The target is a KTSC domain-containing protein from Pseudomonadota.

Target sequence: MDRNAISSSNIVSAGYDAGSETLELEFKDGAVYQYYNVGSHLYEQFLAAPSKGQFFHIYIKNAVPFSRV

Starting antibody Fv, numbered sequentially along each chain: VH: QVQLVQSGAEVKKPGASVKVSCKASGYTFTTNRLSWVRQAPGQGIEWMGWIIVLTDKTNYAQKVQGRVTMTTDRSTSTAYMDLRSLRSDDTAVYYCAREGYDDGDDDGGGGGLDVWGQGTTVTVSS VL: DVVMTQSPLSLPVTLGQPASISCRSSQSLDDPPDHKDLNWFQQRPGQSPRRLIYKVSNRASGVPDRFSGSGSGTDFTLKISRVEAEDVGFYYCMQHEYLPHTFGGGTKVEIK

Here is the predicted structure of the unmutated complex.
Amino acid sequence: MDRNAISSSNIVSAGYDAGSETLELEFKDGAVYQYYNVGSHLYEQFLAAPSKGQFFHIYIKNAVPFSRV
Amino acid sequence: QVQLVQSGAEVKKPGASVKVSCKASGYTFTTNRLSWVRQAPGQGIEWMGWIIVLTDKTNYAQKVQGRVTMTTDRSTSTAYMDLRSLRSDDTAVYYCAREGYDDGDDDGGGGGLDVWGQGTTVTVSS
Amino acid sequence: DVVMTQSPLSLPVTLGQPASISCRSSQSLDDPPDHKDLNWFQQRPGQSPRRLIYKVSNRASGVPDRFSGSGSGTDFTLKISRVEAEDVGFYYCMQHEYLPHTFGGGTKVEIK
Repeated sequence: MDRNAISSSNIVSAGYDAGSETLELEFKDGAVYQYYNVGSHLYEQFLAAPSKGQFFHIYIKNAVPFSRV
Repeated sequence: QVQLVQSGAEVKKPGASVKVSCKASGYTFTTNRLSWVRQAPGQGIEWMGWIIVLTDKTNYAQKVQGRVTMTTDRSTSTAYMDLRSLRSDDTAVYYCAREGYDDGDDDGGGGGLDVWGQGTTVTVSS
Repeated sequence: DVVMTQSPLSLPVTLGQPASISCRSSQSLDDPPDHKDLNWFQQRPGQSPRRLIYKVSNRASGVPDRFSGSGSGTDFTLKISRVEAEDVGFYYCMQHEYLPHTFGGGTKVEIK
């Protein structure tokens, strides 16, 4: 999935596919994870969050299905 | 000071329900998840699930799935755990606990269960 | 589910001496994005648990510096450099990298 760089201490880049409702995150350690059932409203809130890391931990981590890719 | 204050002890018969409350103070209630855990006499601690306060999204441990409902009332900064169809092996101390953040890291993760309620003893006996 | 195995189950210690508690996970906790999501808790008699350590080695606010945590992968340790009388109670590790969040079985620390 194509990703854009984001400003965060741990998240390097983020990509989103509205058709599959899939968020893809690259982390500093080079690991890439896909998060499923992420609606477009939630993704837009993630992009607008003052801290993307805190948003991830509150609303995405362990809150939706995921896979390491 | 961040505090979680829980409702008092309950004695129930098998087949009944119990609803435990957890009133939060000293922080913005909607900024965290809240977990519920329990500790049976002479046994370890078991995680039951969490609720994302802002969205009401929940995740329940499979062992209690179908019998538990976690809710909040934002106007009173109070979380609730309702456990139905009680059995004797549900006898435990029930805790609410806030999911915390590492305050020195914009990642916001890794805090775990940083503040705990005082616990609510639920006894299920015939 | 990730199984957390603590040892020893009972740890009698002499006041002023060091104590060490082991916690082993059935899966590595080093995987991103939240690698090393491991807590240590203290539960004094008659009290609720209290967080001592988060992210393996970070001391929670207000926790004395005689408590330290270390480890990686599947092996984690809580150390008390000099046991004091108020350190009596149960100690638990917990992983929150994976759902469900799971606890170790606990270690009872007591003064001999």

All structures and binding effects here are model predictions, and experiments might show something different.

## Mutant 1

Q: Would heavy-chain W50S + G108N hurt how the starting antibody, our first baseline, sticks to the target?

A: No, the model predicts no real effect. Trp50 in CDR-H2 rests against target Asn62 and Ala63, a contact the small serine gives up. Asn108 in CDR-H3 makes no lasting contact. A new hydrogen bond from heavy-chain Asn59 to the target's Asn62 backbone may compensate. The baseline stays.

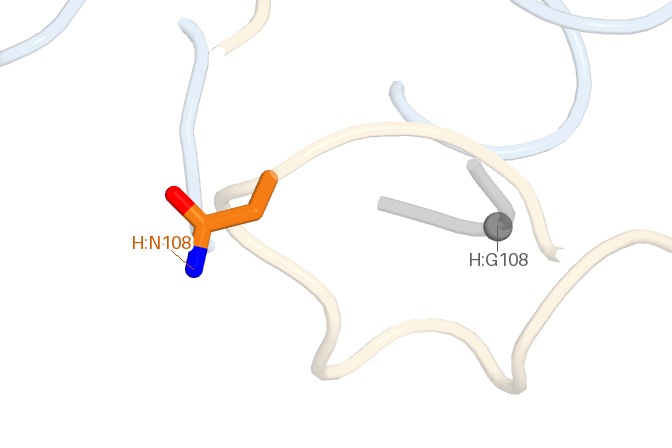
Heavy-chain G108N, with the old binder laid onto the new pose and no target residue near enough to draw; close-ups show old side chains gray, new ones orange and target residues blue. In every panel, a dashed line is a polar contact in that particular model; the text follows the consensus of the predictions, so the two can differ.

## Mutant 2

Q: Would swapping the baseline for heavy-chain G109A improve our hit?

A: No, it is predicted to be a lateral change. Gly109 in CDR-H3 only grazes target His57, and alanine finds no stable partner. The added methyl group seems tolerated but unused, and is not kept.

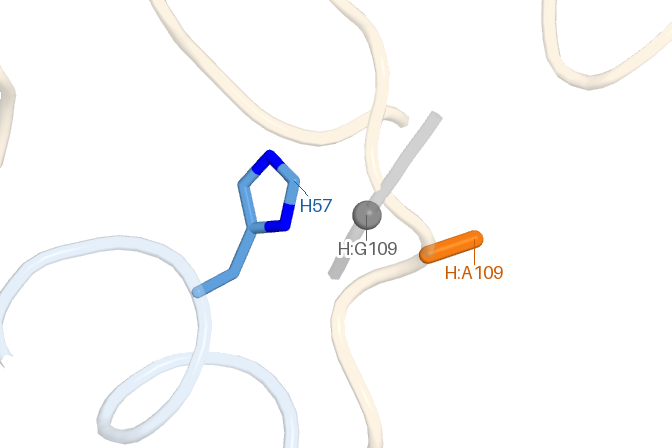
Heavy-chain G109A beside target His57.

## Mutant 3

Q: Would light-chain P32F + L99F strengthen the grip on the target?

A: No, predicted binding stays roughly where it was. In CDR-L1, Phe32 trades proline's contacts with target Asp29 and Ala31 for packing against Phe27 and Tyr33, while neighboring light-chain Pro33 loses target Phe27 and Phe56. Phe99 in CDR-L3 meets target Asn62 as leucine did. The rings appear to redistribute contacts, and neither is kept.

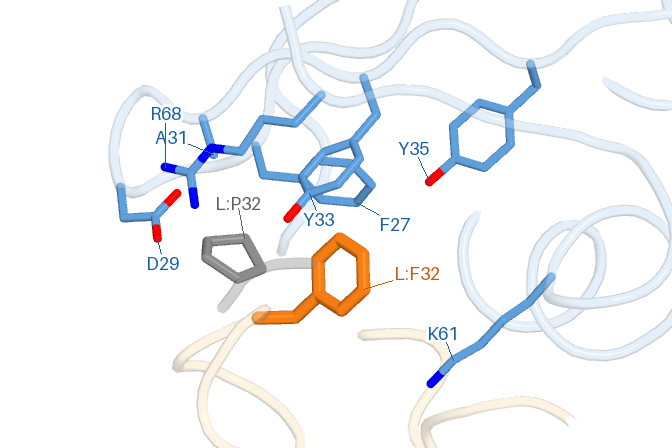
Light-chain P32F near target Phe27, Asp29, Ala31 and Tyr33.

## Mutant 4

Q: What does heavy-chain K57L + Y101E + D107F do to the strength of the complex?

A: It is predicted to weaken it, so the baseline stays. Originally, Lys57 in CDR-H2 hydrogen-bonds to the target's Ala63 backbone, Tyr101 in CDR-H3 leans on target Ile58, and Asp107 lies against target Ser9, Asn10 and Gln54. Each replacement changes the chemistry sharply, but the mutant has no reliable pose to show which matters.

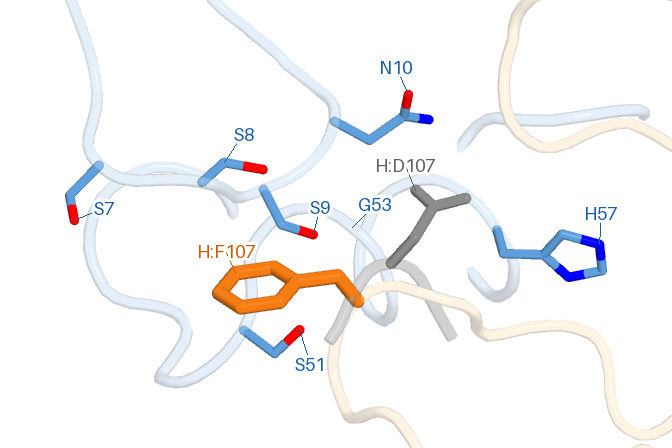
Heavy-chain D107F with target Ser8, Ser9, Asn10 and Ser51.

## Mutant 5

Q: Consider heavy-chain Y101F + light-chain P32R. Does it raise, lower or preserve binding?

A: It raises predicted binding greatly and becomes the baseline. Phe101, lacking tyrosine's hydroxyl, keeps target Ile58 and adds Gln54 on the same helix. Arg32 leaves proline's site around target Ala31 to pack against Phe66 and hydrogen-bond to Asn62, despite the nearby positive charge of target Lys61. Heavy-chain Asp107 also gains a bond to the target's Lys52 backbone. Either mutation, or both, could be responsible.

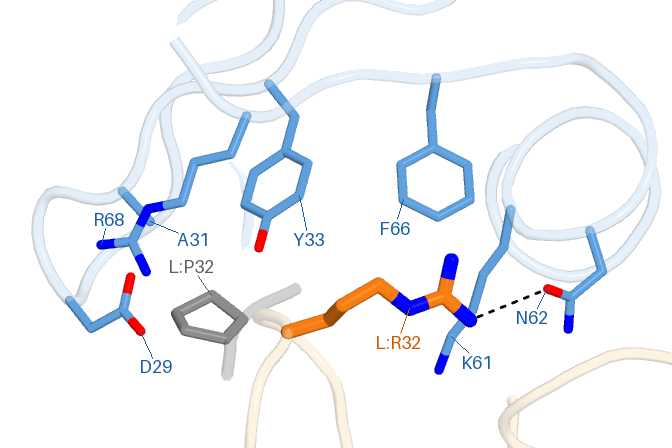
Light-chain P32R near target Lys61, Asn62 and Phe66.

## Mutant 6

Q: Is binding stronger or weaker with heavy-chain G109D + light-chain D34G?

A: Much weaker, by prediction, and both are dropped. Asp34 in CDR-L1 hydrogen-bonds to target His57, which glycine has no side chain to do, while Asp109 brings a charge near that histidine. Either could disturb the site, though the model settles on no trustworthy pose.

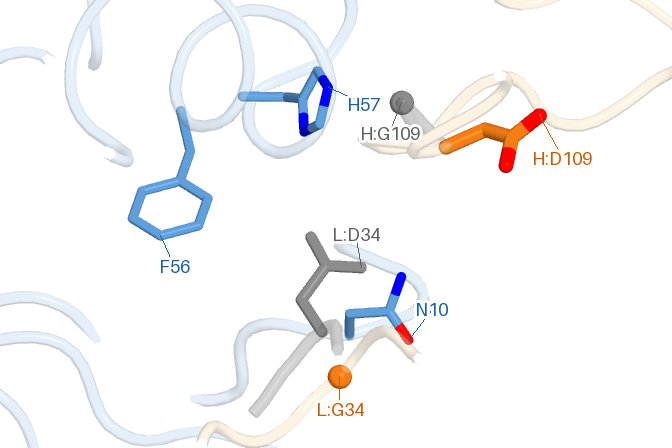
Light-chain D34G and heavy-chain G109D with target Asn10, Phe56 and His57.

## Mutant 7

Q: Would heavy-chain G109D + light-chain N58D + H96Y hurt binding?

A: Yes, it is predicted to hurt badly, so the baseline holds. Asp109 only skims target Asn10 and His57, Asp58 in CDR-L2 stays off the target, and Tyr96 in CDR-L3 brushes target Asn62 as histidine did. However, heavy-chain Asp106 and Asp107 lose hydrogen bonds to target Gln54 and Ser9. Another carboxylate may unsettle the already acidic CDR-H3, but G109D is never tested alone.

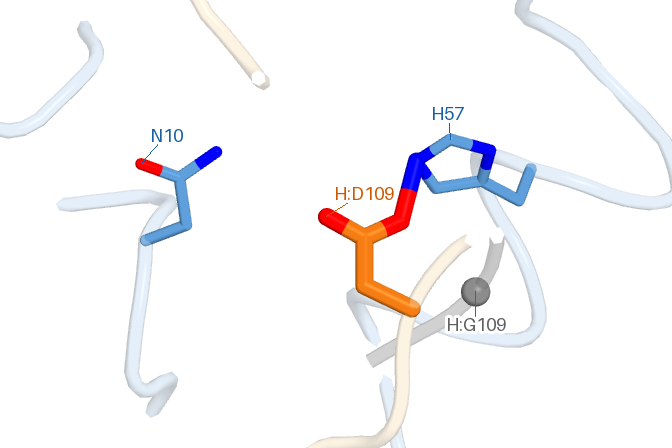
Heavy-chain G109D beside target Asn10 and His57.

## Mutant 8

Q: Would replacing the baseline with heavy-chain W50I + F101L be an improvement?

A: No, the prediction is a major setback. Ile50 loses tryptophan's contact with target Ala63, and Leu101 keeps target Gln54 but no longer reaches Ile58. Heavy-chain Arg33 also loses its bond to that isoleucine's backbone. Since mutant 1 tolerates losing Trp50, suspicion falls on the missing ring at 101, although the backgrounds differ.

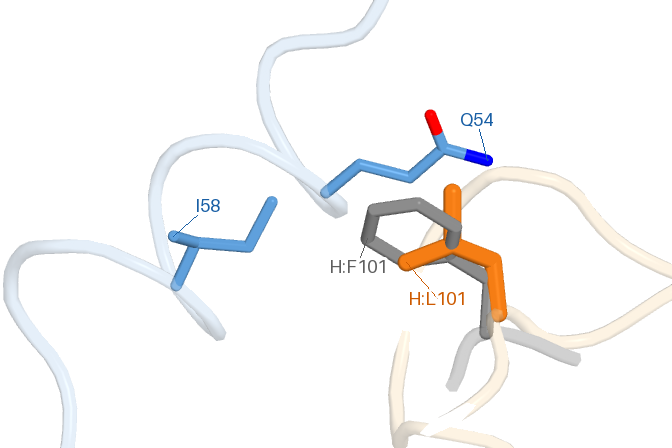
Heavy-chain F101L with target Gln54 and Ile58.

## Mutant 9

Q: Would heavy-chain R33K + D106N tighten the grip?

A: No, computed binding hardly moves, and the baseline remains. Lys33 in CDR-H1 still packs against target Ile58, though without arginine's hydrogen bond. Position 106 in CDR-H3 binds target Gln54 through its own backbone, which plausibly explains why asparagine serves as well as aspartate.

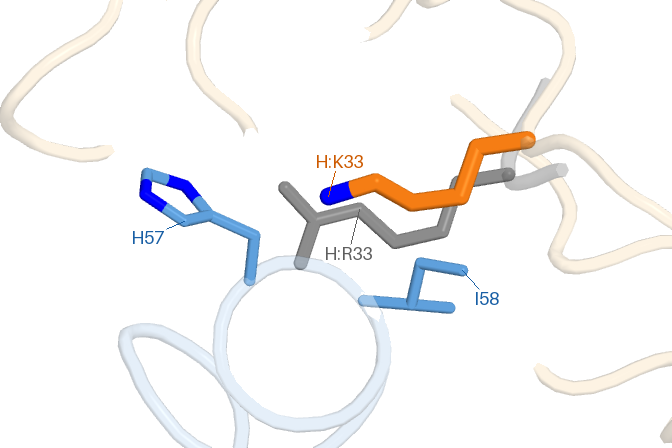
Heavy-chain R33K near target His57 and Ile58.

## Mutant 10

Q: What does heavy-chain L54Y + D107M + G108R do to the complex?

A: It weakens it severely in the model and is set aside. Leu54 in CDR-H2 and Gly108 make only glancing contacts, but Asp107 hydrogen-bonds to target Ser8, Ser9 and Ser51 and to the backbone of Lys52 and Gly53. Methionine cannot reproduce that polar network. This is a likely cause, though no dependable pose emerges and the other bulky replacements may contribute.

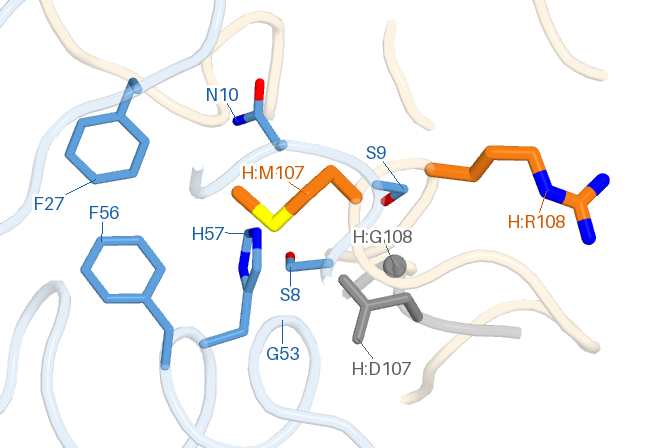
Heavy-chain D107M + G108R laid onto the baseline's pose, near target Ser8, Ser9, Asn10 and Gly53.

## Mutant 11

Q: Consider heavy-chain D107S + G109H + light-chain R32M. Is binding raised, lowered or preserved?

A: Predicted binding is lowered sharply, leaving the baseline in place. Ser107 retains none of aspartate's network, so being polar is apparently not enough. His109 finds no partner, and Met32 keeps target Phe66 but loses arginine's bond to Asn62. These losses cannot be weighed separately.

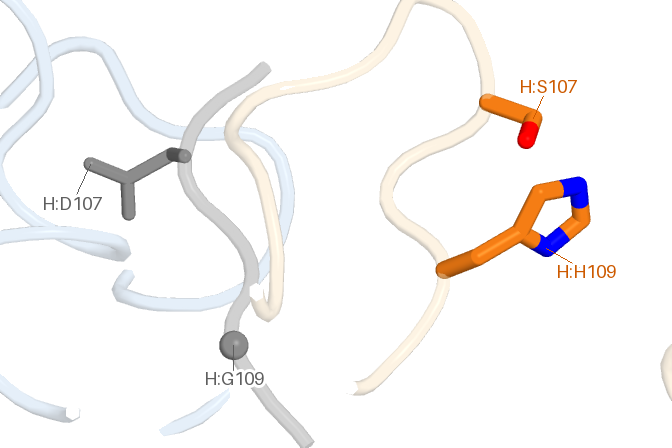
Heavy-chain D107S + G109H, with the old binder laid onto the new pose and no target residue close enough to draw.

## Mutant 12

Q: Stronger or weaker: how does heavy-chain L54N + light-chain V56I + H101Y bind?

A: Stronger, the model predicts, and all three mutations enter the baseline. Where leucine hardly reaches target Tyr59, Asn54 packs against it and forms a hydrogen bond, as suits an amide beside a tyrosine. Heavy-chain Thr55 joins the packing. Ile56 in CDR-L2 and Tyr101 in CDR-L3 make no persistent target contact, so Asn54 offers the most visible explanation, though indirect effects remain possible.

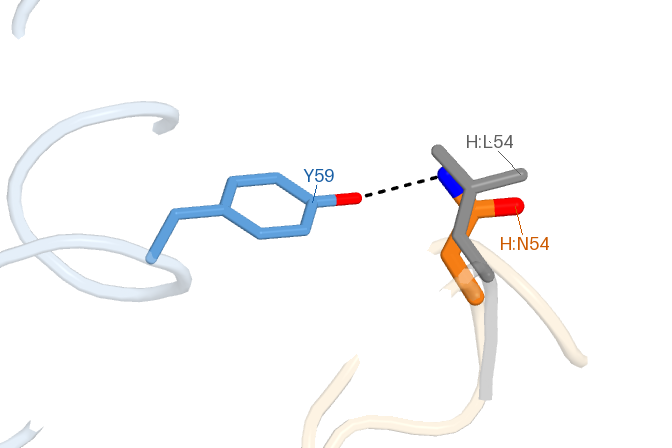
Heavy-chain L54N beside target Tyr59.

## Mutant 13

Q: Would heavy-chain N59K + F101E harm the antibody's hold?

A: Yes, it is expected to, and neither is kept. Lys59 in CDR-H2 merely grazes target Asn62, like the asparagine before it. Glu101 keeps target Gln54 but loses Ile58, as leucine does in mutant 8. A carboxylate is probably a poor substitute for a ring against this hydrophobic side chain.

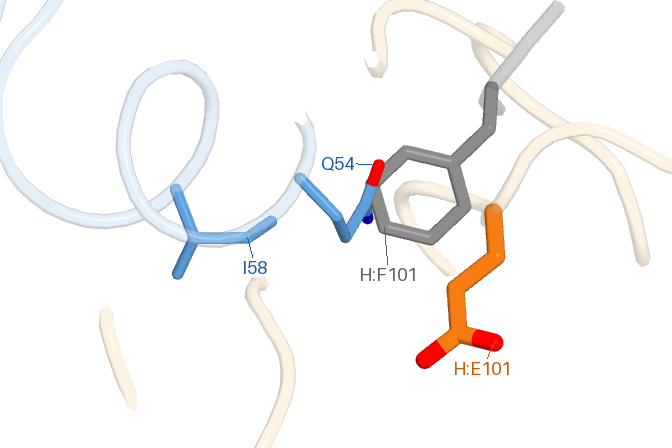
Heavy-chain F101E with target Gln54 and Ile58.

## Mutant 14

Q: Would trading the baseline for heavy-chain D107K improve our hit?

A: No, it is a large predicted setback. Lys107 still makes hydrogen bonds through its backbone, but the side-chain bonds to target Ser8, Ser9 and Ser51 disappear. The serine hydroxyls and backbone amides at the start of the target's helix seem to call for a compact, negative acceptor, whereas lysine is a long, positive donor. This lone mutation isolates the importance of Asp107, which stays.

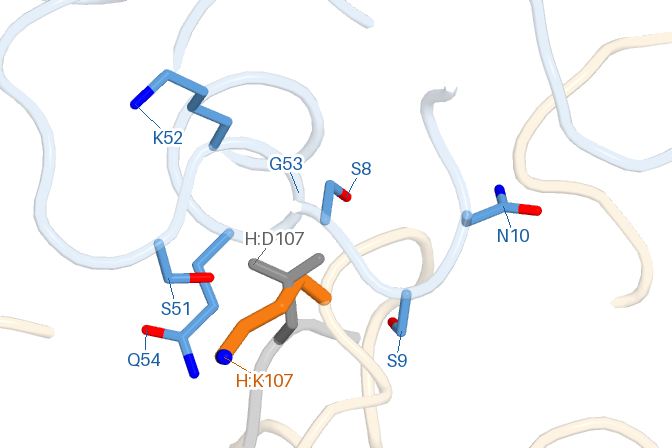
Heavy-chain D107K among target Ser8, Ser9, Ser51, Gly53 and Gln54.

## Mutant 15

Q: Would heavy-chain T55K + light-chain P33W strengthen the grip?

A: No, predicted binding is about level, so the baseline stands. Lys55 in CDR-H2 keeps target Tyr59 and adds a hydrogen bond to Gln45. Trp33 in CDR-L1 retains proline's contacts with target Phe27 and Tyr33 and reaches Asn10 and Phe56. Heavy-chain Asp107 loses its backbone bond to target Gln54, but the contacts do not clearly explain why the additions bring no gain.

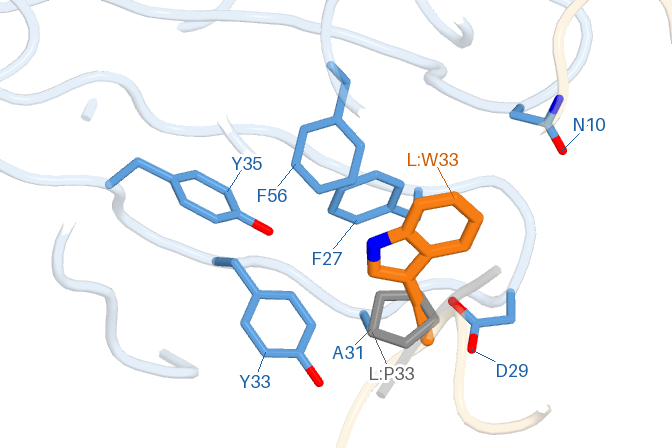
Light-chain P33W near target Asn10, Phe27, Tyr33 and Phe56.

## Mutant 16

Q: What does heavy-chain G110S + light-chain R32N + D37L do to the complex's strength?

A: The model says it weakens it, and the baseline is unchanged. Ser110 in CDR-H3 engages target His57 more closely than glycine does. The shorter Asn32 keeps target Tyr33 but loses Asn62 and Phe66, and Leu37 in CDR-L1 cannot form aspartate's salt bridge to target Lys61. The light-chain losses may outweigh the gain.

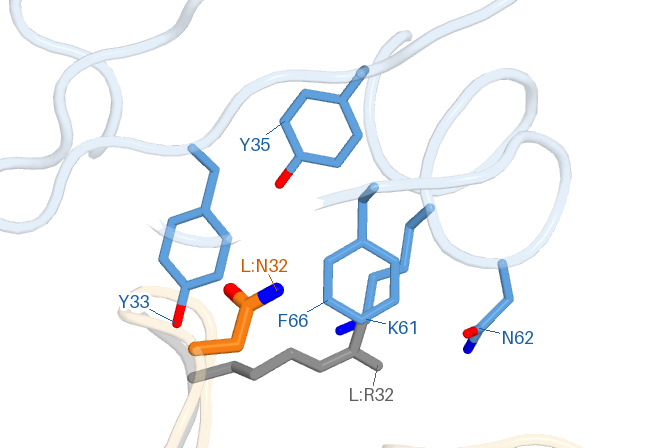
Light-chain R32N with target Tyr33, Asn62 and Phe66.

## Mutant 17

Q: Consider light-chain D37A. Does it raise, lower or preserve binding?

A: It preserves predicted binding and is not adopted. The salt bridge to target Lys61 vanishes, while light-chain Asp34 picks up contacts with target Lys61 and His57. The bridge thus looks dispensable, and its loss alone is unlikely to explain mutant 16.

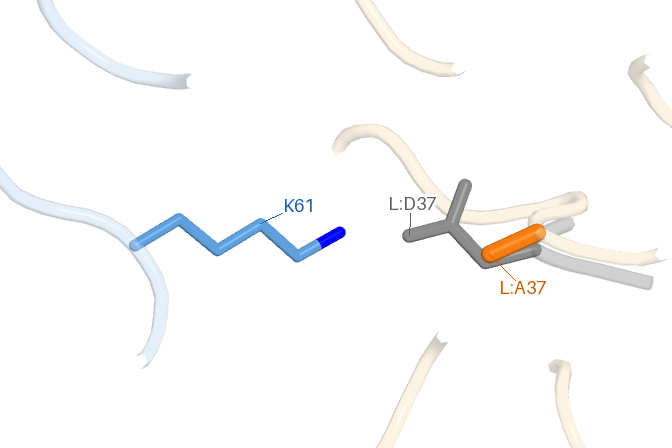
Light-chain D37A beside target Lys61.

## Mutant 18

Q: Is binding stronger or weaker with light-chain P33G?

A: Stronger by prediction, making this the baseline. Glycine gives up proline's packing against target Phe27, Ala31 and Tyr33, but its backbone hydrogen-bonds to target Asp29. Light-chain Asp30 gains a bond to target Tyr33, and heavy-chain Phe101 and Gly110 engage target His57. Glycine's flexibility probably lets CDR-L1 settle into a better fit.

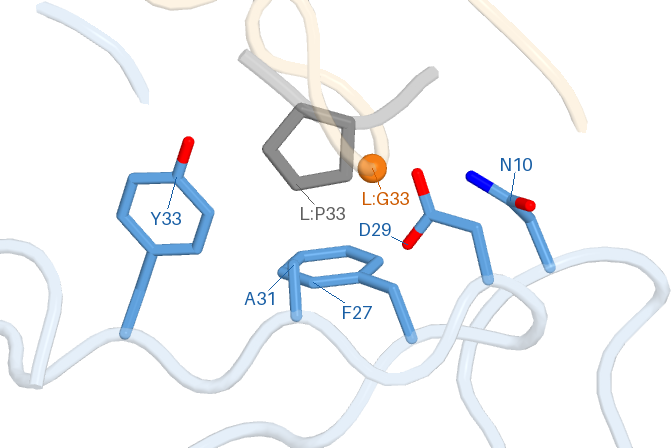
Light-chain P33G near target Phe27, Asp29, Ala31 and Tyr33.

## What the predictions favor

Mutant 18 is the best design overall, carrying heavy-chain L54N + Y101F and light-chain P32R + P33G + V56I + H101Y. It is predicted to bind far better than the start, with moderate confidence in its interface.

Final sequence: VH: QVQLVQSGAEVKKPGASVKVSCKASGYTFTTNRLSWVRQAPGQGIEWMGWIIVNTDKTNYAQKVQGRVTMTTDRSTSTAYMDLRSLRSDDTAVYYCAREGFDDGDDDGGGGGLDVWGQGTTVTVSS VL: DVVMTQSPLSLPVTLGQPASISCRSSQSLDDRGDHKDLNWFQQRPGQSPRRLIYKISNRASGVPDRFSGSGSGTDFTLKISRVEAEDVGFYYCMQHEYLPYTFGGGTKVEIK

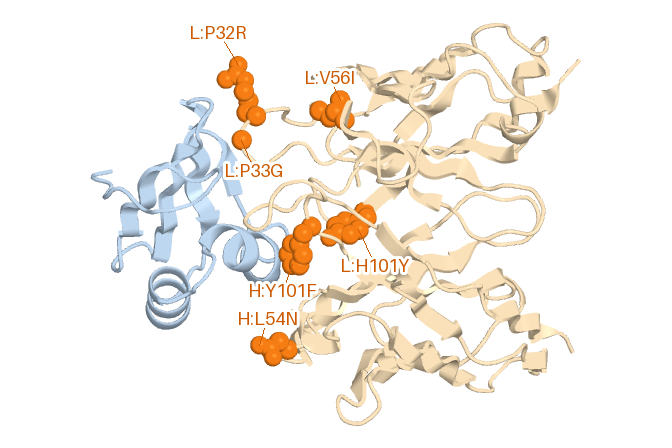
The final complex, with the target pale blue, the binder pale orange and side chains that differ from the start as orange spheres.

The predictions most clearly favor aspartate at heavy-chain 107, hydrogen-bonded among target Ser8, Ser9 and Ser51; every mutant replacing it fares worse. Along the target's helix, they favor an aromatic ring at heavy-chain 101 against Ile58 and, more tentatively, asparagine at heavy-chain 54 for Tyr59 and aspartate at light-chain 34 for His57.

In CDR-L1 they favor glycine at 33, with Asp30 pairing with target Arg68 and His35 lying against target Tyr33, Tyr35 and Phe66. Light-chain Arg32 arrives with the largest gain, but never alone, and its contacts shift in the final pose.

On evidence from combined mutations, the predictions discourage aspartate or histidine at heavy-chain 109 and leucine or glutamate at heavy-chain 101. Larger rings in CDR-L1 bring no computed benefit, and the salt bridge to target Lys61 appears optional.